# Antibody substitutions against L-rhamnose mutarotase

The target is L-rhamnose mutarotase from *Lachnoclostridium phytofermentans*: MVRKAFKMQLFEGQAKEYEKRHNELWPEMKEMIHEYGGSNYTIFLDEETNVLYGYIELEDEEKWDKTAETEICKKWWAFMADIMETNPDNSPVSVSLKNVFHLD

The starting antibody Fv, numbered sequentially along its heavy (H:) and light (L:) chains, with target residues left unprefixed: VH: QVQLVQSGAEVKKPGSSVKVSCKASGYEFTDVLISWVRQAPGQGLEYLGIIILDVGVPNYNEKFKGRVTITADKSTSTAYMELSSLRSEDTAVYYCARSDYKRNTEPELNHVWGQGTMVTVSS VL: DVVMTQSPLSLPVTLGQPASISCRSSQSLLSINGENRLYWFQQRPGQSPRRLIYKASNRDSGVPDRFSGSGSGTDFTLKISRVEAEDVGVYYCMQGIRRPLTFGQGTKLEIK

In silico complex, binder last:
Amino acid sequence: MVRKAFKMQLFEGQAKEYEKRHNELWPEMKEMIHEYGGSNYTIFLDEETNVLYGYIELEDEEKWDKTAETEICKKWWAFMADIMETNPDNSPVSVSLKNVFHLD
Amino acid sequence: QVQLVQSGAEVKKPGSSVKVSCKASGYEFTDVLISWVRQAPGQGLEYLGIIILDVGVPNYNEKFKGRVTITADKSTSTAYMELSSLRSEDTAVYYCARSDYKRNTEPELNHVWGQGTMVTVSS
Amino acid sequence: DVVMTQSPLSLPVTLGQPASISCRSSQSLLSINGENRLYWFQQRPGQSPRRLIYKASNRDSGVPDRFSGSGSGTDFTLKISRVEAEDVGVYYCMQGIRRPLTFGQGTKLEIK
């Protein structure tokens, strides 16, 4: 079990749209996340800064890294790219956070 | 050394289409983006779109409202930009530019440019 | 779209003197990763653009050290410490934070 956290930048004024798109998460995205070993995927928004804080639990980080090669992930990234900071390949600009504590 | 060589100048009538090629010489298309930028006579630079060559996924400037199509042929190391429903204001030099990137990092945007292709739209 | 505004648009400079070009953006160019997504290009007469500066302040390989970039957020500057004849051309800033990628109007540098 790997616990991964990261932060991303949402554009100003897009909080409701971000939440709406995730409440309407495509079934194929949900299937892909679980197929590649992801679970307990939670994203928090700091409304003062529009910074998104993601948390996910992974069975295997190397397996998870292959999600970037899937067509469904690329489509989701392209769909989300108009409301958040992305790289030119549409992937979110993401900053990894250090895991400093865990309590079962 | 990487070079980008573009197809030659074109003269087109309004309402037609133009397809400009951009051939990369010297090596692999892995982790490479090709962007397309135009420059009308005496004016500044304007972005048309970008394509990730390895996967063939384009991203477009919405200003062109579906008139632009960007594609790539990995076997020939060539990217293409096609602009349809041409108007006189589309008269410009069209450039391709190469960016290198690693996933989850900022790419080195537009560090190598093609020589440009003049497209003239007149009746 | 992120609007990029350059000043001045025309910059006549005496050979050997400094030059300074301003670029302002309508939105912050500061990435979540702490880097400013601002780029400077030079276009010599009759040539394709050439990248000079990436991430606001980093010179590309082969760019003379008389070129420097500075700034953060929405305000950026390109400086040439001593203008040489080969520096004649048009200079563009470009933002890389939000699509579509956009350029400033250009600053035409001339030797007077």

All structures and effects described here are a model's predictions, unverified by measurement.

## H:isoleucine 52 to leucine

What's the likely effect of this substitution? Likely no real change in binding. This CDR-H2 side chain trades packing against Asp89 for packing against Lys74, apparently an even exchange. The parent sequence, the best so far, stays.

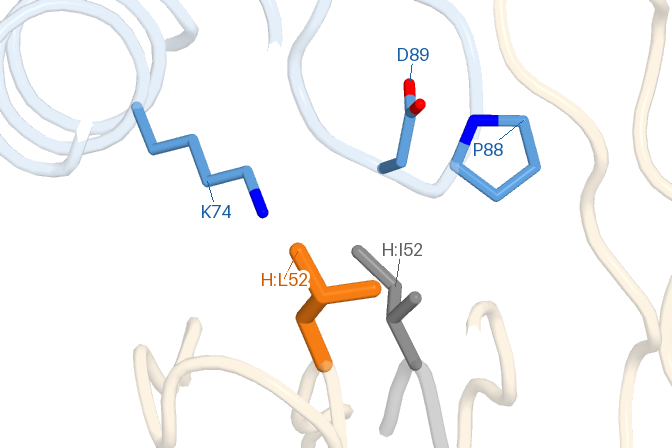
H:isoleucine 52 (gray) to leucine (orange), with target Lys74, Pro88 and Asp89 (blue). Here and below, any dashes link polar atoms that lie close in one sampled model; some don't hold up in repeat predictions, and the text doesn't count them.

## L:asparagine 33 to valine

How would valine here change the interaction? It would likely weaken it, and is dropped. Both side chains only graze Val93 and Val95 from CDR-L1. The cost may be indirect: L:Ser31 loses its hydrogen bond to Glu85, and H:Val55 its packing against Lys74.

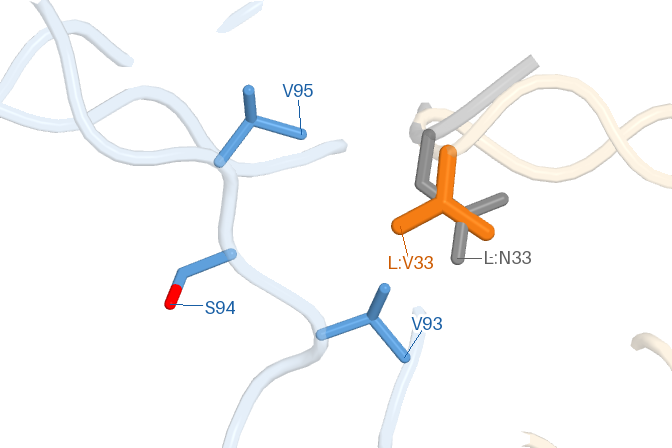
L:asparagine 33 to valine, with Val93, Ser94 and Val95.

## H:arginine 103 to isoleucine

Is this variant worse at binding than the parent sequence? No, they're predicted to be comparable, and arginine stays. Either residue rests against helical Ala68 from CDR-H3, a contact that needs no charge.

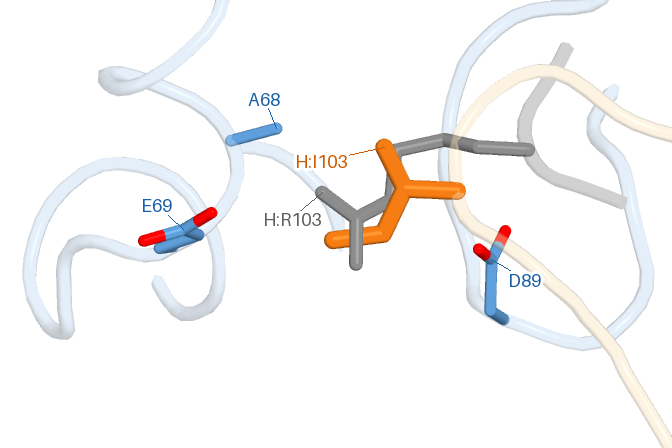
H:arginine 103 to isoleucine, with Ala68, Glu69 and Asp89.

## H:valine 55 to glutamate, H:tyrosine 101 to histidine, H:threonine 105 to asparagine, L:arginine 99 to methionine

Do these substitutions improve or worsen binding? Neither; the prediction is neutral, and none is kept. H:Glu55 adds a salt bridge to Lys74, and H:His101 a hydrogen bond to Asp89. L:Met99 gives up arginine's hydrogen bond to Asn90 and leans on Pro88, while H:Asn105 makes no lasting contact. Gains and losses may cancel.

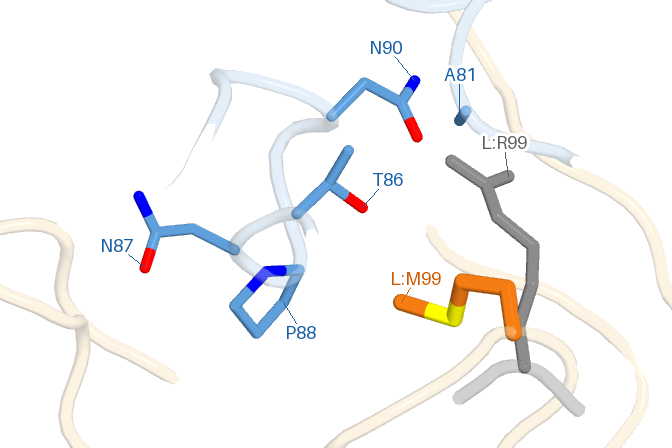
L:arginine 99 to methionine, with Pro88 and Asn90.

## H:threonine 105 to tyrosine

What's the likely effect of tyrosine here? Binding is expected to hold steady, so threonine stays. Threonine only brushes Asn87, and the larger ring finds no stable partner.

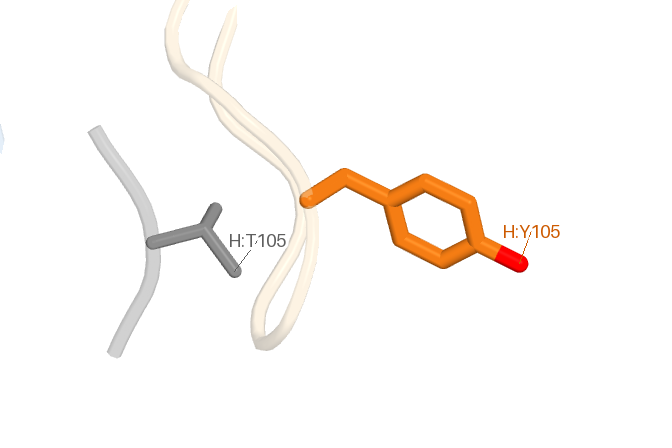
H:threonine 105 to tyrosine, with the old binder overlaid on the new pose.

## H:asparagine 104 to threonine, H:threonine 105 to leucine, L:isoleucine 32 to glutamate, L:asparagine 33 to leucine

How would this combination change the interaction? It is predicted to weaken it greatly, and is discarded. The antibody can no longer be placed reliably. L:Ile32 normally nestles against the strand residues Lys7, Met8, Val51, Val93 and Val95, whereas the other three positions hardly touch the target. A charge on that largely hydrophobic patch is the plausible, though unisolated, cause.

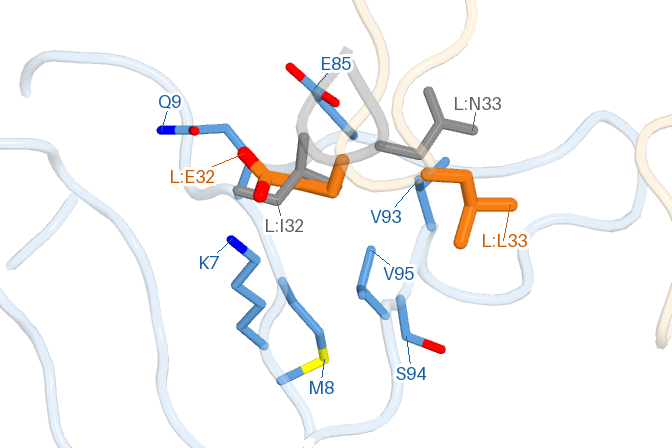
L:isoleucine 32 to glutamate and L:asparagine 33 to leucine, with Met8, Val93 and Val95.

## H:glutamate 106 to asparagine

Is this variant worse at binding than the parent sequence? No, it's predicted to be better, and becomes the parent. Glutamate skims Asn87 and asparagine has no regular contact, so the benefit looks indirect. H:Tyr101 gains packing against Pro88 and a hydrogen bond to Asp89, while L:Arg37 forms a salt bridge with Glu85. Removing a negative charge may ease the approach to this acidic loop.

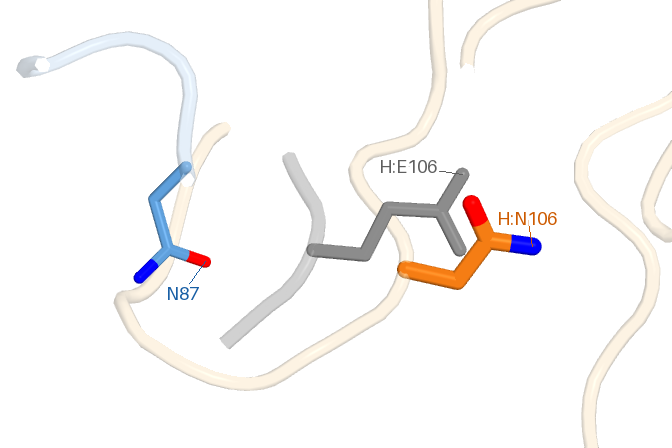
H:glutamate 106 to asparagine, with Asn87.

## H:asparagine 104 to threonine, L:serine 31 to aspartate, L:isoleucine 32 to proline, L:arginine 37 to histidine

Does this set improve or worsen binding? It sharply worsens predicted binding, leaves no dependable pose, and is rejected. All three original light-chain residues engage Glu85. Aspartate could repel it, proline lacks a backbone NH to donate, and mostly neutral histidine is a poor salt-bridge partner. Their contributions cannot be separated.

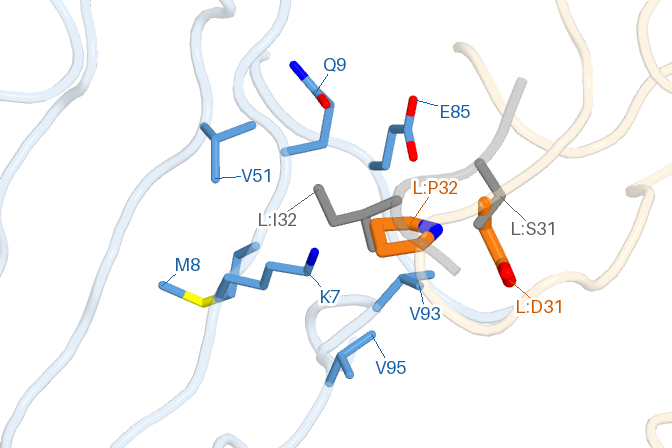
L:isoleucine 32 to proline and L:serine 31 to aspartate, with Met8, Glu85 and Val93.

## H:phenylalanine 29 to proline, H:proline 58 to threonine, H:arginine 103 to isoleucine, H:asparagine 104 to lysine

What's the likely effect of these four substitutions? Likely a loss in binding, so the parent stands. H:Ile103 packs against Ala68 and Glu69, while the others touch little or nothing. H:Tyr101 loses its Pro88 packing and Asp89 hydrogen bond, which may outweigh a new salt bridge from H:Asp54 to Lys74.

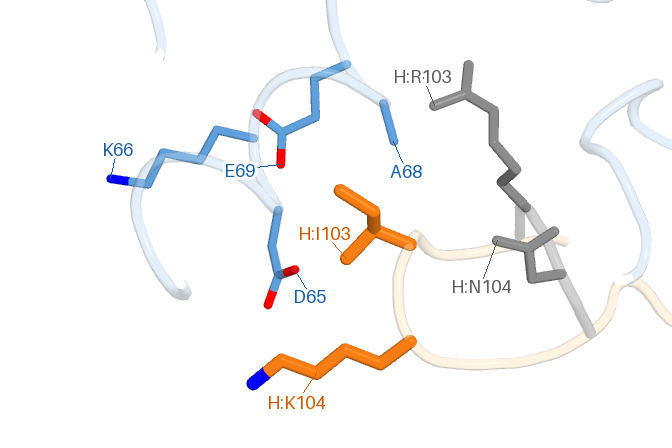
H:arginine 103 to isoleucine and H:asparagine 104 to lysine, overlaid, with Ala68 and Glu69.

## H:arginine 103 to isoleucine, alongside H:Asn106

How would this substitution alone change the interaction now? It would likely weaken it, and is set aside. Isoleucine packs against Ala68 and Trp77, where arginine merely grazes Ala68, but H:Tyr101 again loses the same two contacts. The starting antibody lacks them, which may explain why the substitution is neutral there.

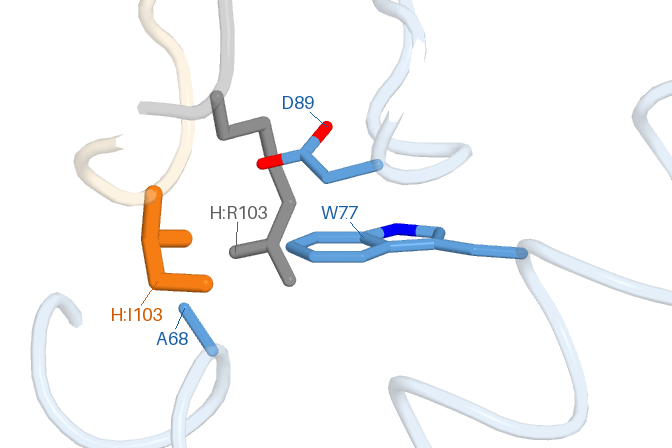
H:arginine 103 to isoleucine, overlaid, with Ala68, Trp77 and Asp89.

## H:valine 55 to aspartate, H:asparagine 59 to leucine, L:serine 31 to histidine, L:isoleucine 32 to asparagine

Is this variant worse at binding than the parent sequence? Yes, far worse in the prediction, and it is dropped. No trustworthy pose emerges. The heavy-chain positions have only glancing contacts in the parent, so suspicion falls on polar asparagine replacing L:Ile32 at the hydrophobic patch, again without being isolated.

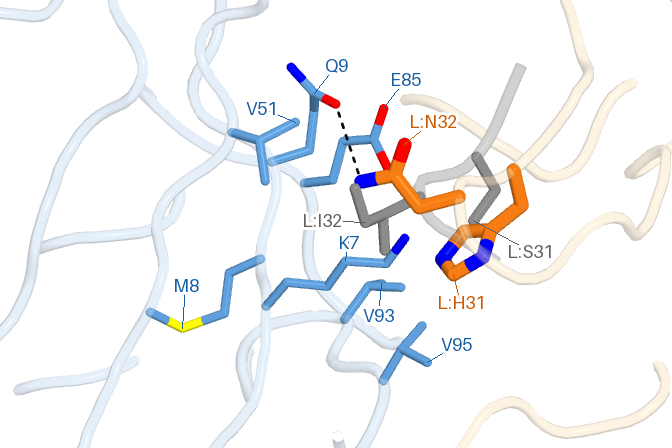
L:isoleucine 32 to asparagine and L:serine 31 to histidine, with Val51, Glu85 and Val93.

## L:leucine 101 to tyrosine

Does tyrosine here improve or worsen binding? It improves predicted binding and joins the parent sequence. Leucine makes no consistent contact from CDR-L3, while the longer tyrosine just reaches Pro88. So light a touch does not fully explain the gain.

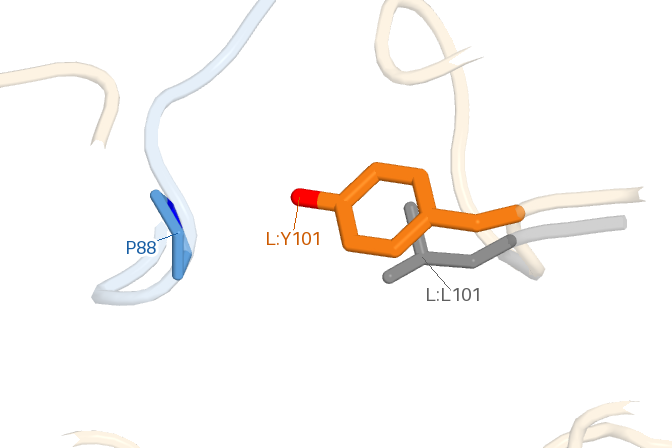
L:leucine 101 to tyrosine, with Pro88.

## H:aspartate 31 to threonine, H:leucine 33 to isoleucine, H:histidine 111 to aspartate, L:serine 31 to alanine

What's the likely effect of this group? Likely no real change, and none is retained. The pose shifts: H:Ile33 keeps Pro88 and adds Asp89, while L:Ala31 lacks serine's hydrogen bond to Glu85. The other two positions stay out of contact.

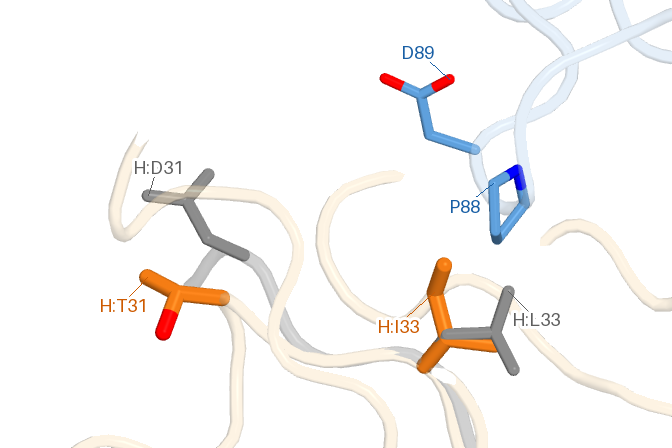
H:leucine 33 to isoleucine and H:aspartate 31 to threonine, overlaid, with Pro88 and Asp89.

## H:serine 99 to leucine, H:asparagine 104 to lysine, H:proline 107 to glutamate, L:serine 31 to alanine

How would these substitutions change the interaction? They would likely strengthen it, and all four carry forward. In a shifted pose, H:Leu99 packs against Pro88, which serine does not, while H:Glu107 gives up proline's contact there. H:Lys104 has no stable partner, and L:Ala31 forfeits the Glu85 hydrogen bond. Leucine may cover Pro88's nonpolar ring better, but no variant tests it alone.

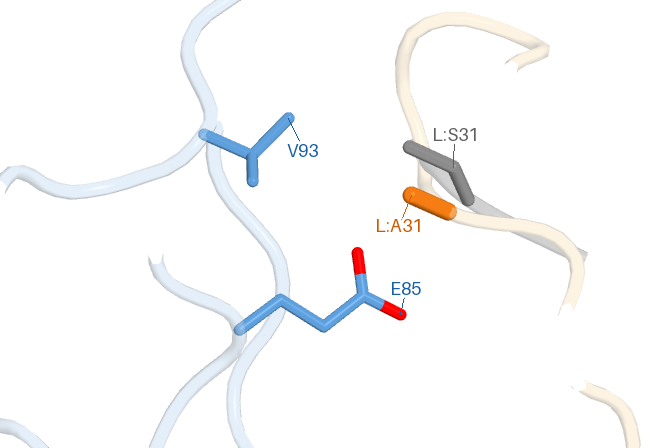
L:serine 31 to alanine, with Glu85 and Val93.

## H:leucine 33 to phenylalanine, H:proline 58 to valine, H:arginine 103 to tyrosine, L:alanine 31 to asparagine

Is this variant worse at binding than the parent sequence? No, the model finds them comparable, so the parent remains. H:Phe33 preserves packing against Pro88 and Asp89, and H:Tyr103 retains Ala68 and Trp77 while adding Ser91. The other two remain peripheral. The aromatic rings seem mostly to reproduce existing contacts.

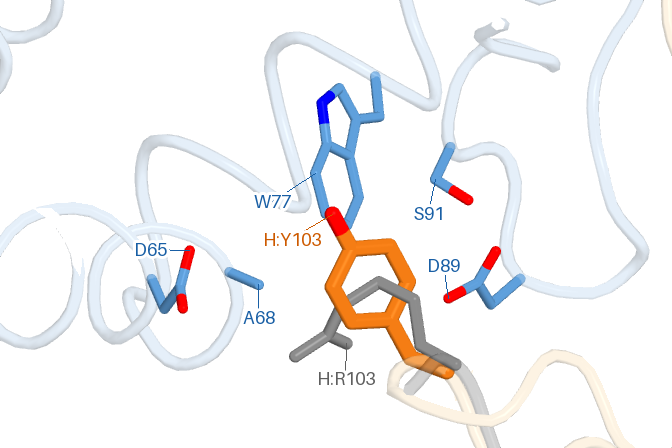
H:arginine 103 to tyrosine, with Ala68, Trp77 and Ser91.

## L:asparagine 33 to methionine

Does methionine here improve or worsen binding? It slightly worsens predicted binding and is not kept. Both residues lie against Val93, so the contacts leave the difference unexplained.

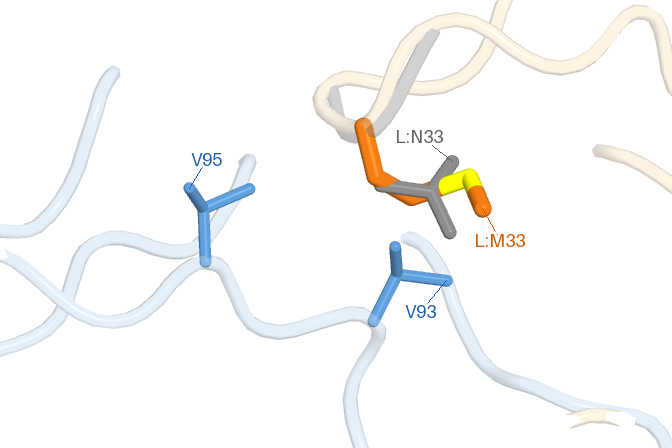
L:asparagine 33 to methionine, with Val93 and Val95.

## L:arginine 99 to histidine

What's the likely effect of histidine here? Little change is expected, and arginine stays. Arginine hydrogen-bonds from CDR-L3 to Thr86, Asn90 and the Asn87 backbone, whereas histidine only brushes Ala81 and Asn90. Those bonds may add little because water competes for them.

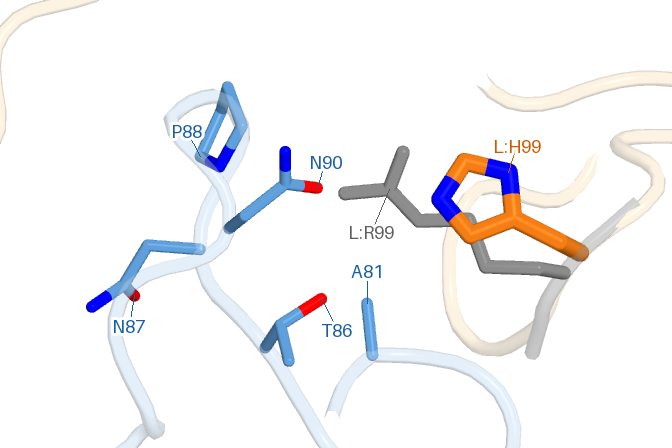
L:arginine 99 to histidine, with Thr86, Asn87 and Asn90.

## H:valine 57 to glutamate

How would glutamate here change the interaction? It likely wouldn't, so valine remains. Valine packs against helical Lys74 and Lys75 from CDR-H2. Glutamate keeps only Lys75 and, despite its complementary charge, forms no salt bridge.

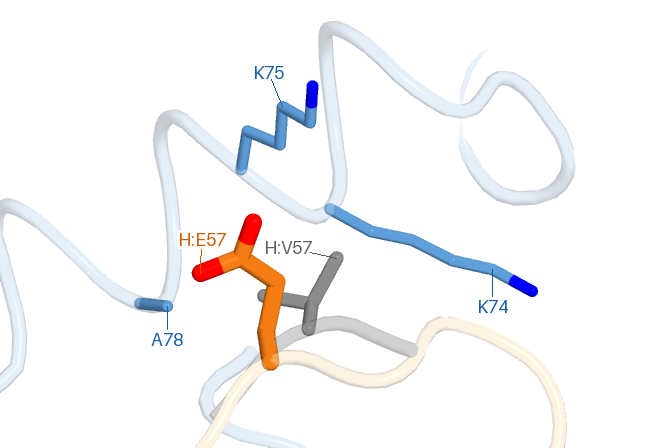
H:valine 57 to glutamate, with Lys74, Lys75 and Ala78.

## H:leucine 33 to isoleucine

Is this variant worse at binding than the parent sequence? No, their computed binding is similar, and leucine stays. Both isomers cover Pro88 and Asp89 from CDR-H1, suggesting that branching matters little here.

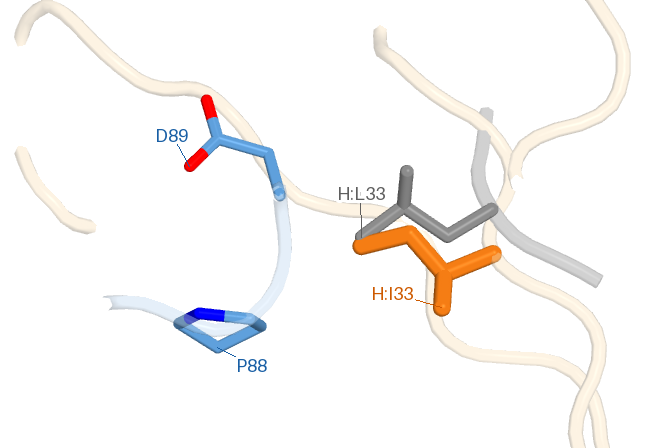
H:leucine 33 to isoleucine, with Pro88 and Asp89.

## The final design and what the target wants

The best design, predicted to bind far better than the start, combines H:serine 99 to leucine, H:asparagine 104 to lysine, H:glutamate 106 to asparagine, H:proline 107 to glutamate, L:serine 31 to alanine and L:leucine 101 to tyrosine.

Its sequence: VH: QVQLVQSGAEVKKPGSSVKVSCKASGYEFTDVLISWVRQAPGQGLEYLGIIILDVGVPNYNEKFKGRVTITADKSTSTAYMELSSLRSEDTAVYYCARLDYKRKTNEELNHVWGQGTMVTVSS VL: DVVMTQSPLSLPVTLGQPASISCRSSQSLLAINGENRLYWFQQRPGQSPRRLIYKASNRDSGVPDRFSGSGSGTDFTLKISRVEAEDVGVYYCMQGIRRPYTFGQGTKLEIK

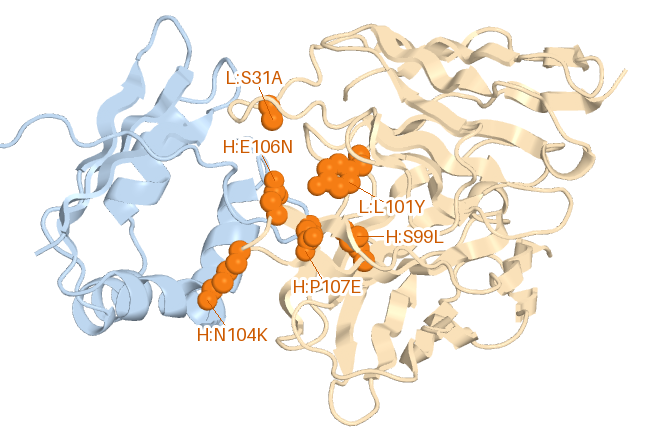
The final complex, with the target pale blue, the binder pale orange and substituted side chains as orange spheres.

The predictions favor surrounding the target's loop residue Pro88 with nonpolar and aromatic side chains: H:Leu33 (or isoleucine), H:Leu99, H:Tyr101 and, at the edge, L:Tyr101. They prefer neutral H:Asn106 to glutamate near this acidic loop. L:Arg37 and L:Arg99 supply hydrogen bonds to it, though the latter tolerates histidine.

On the strand patch, they favor hydrophobic L:Ile32 beside polar L:Asn33. Charged, polar or proline replacements for L:Ile32 look best avoided, although each is tested only in combination, as do hydrophobic replacements for L:Asn33. Isoleucine in place of H:Arg103 is disfavored once H:Asn106 is present, and glutamates facing Lys74 and Lys75 bring no predicted gain.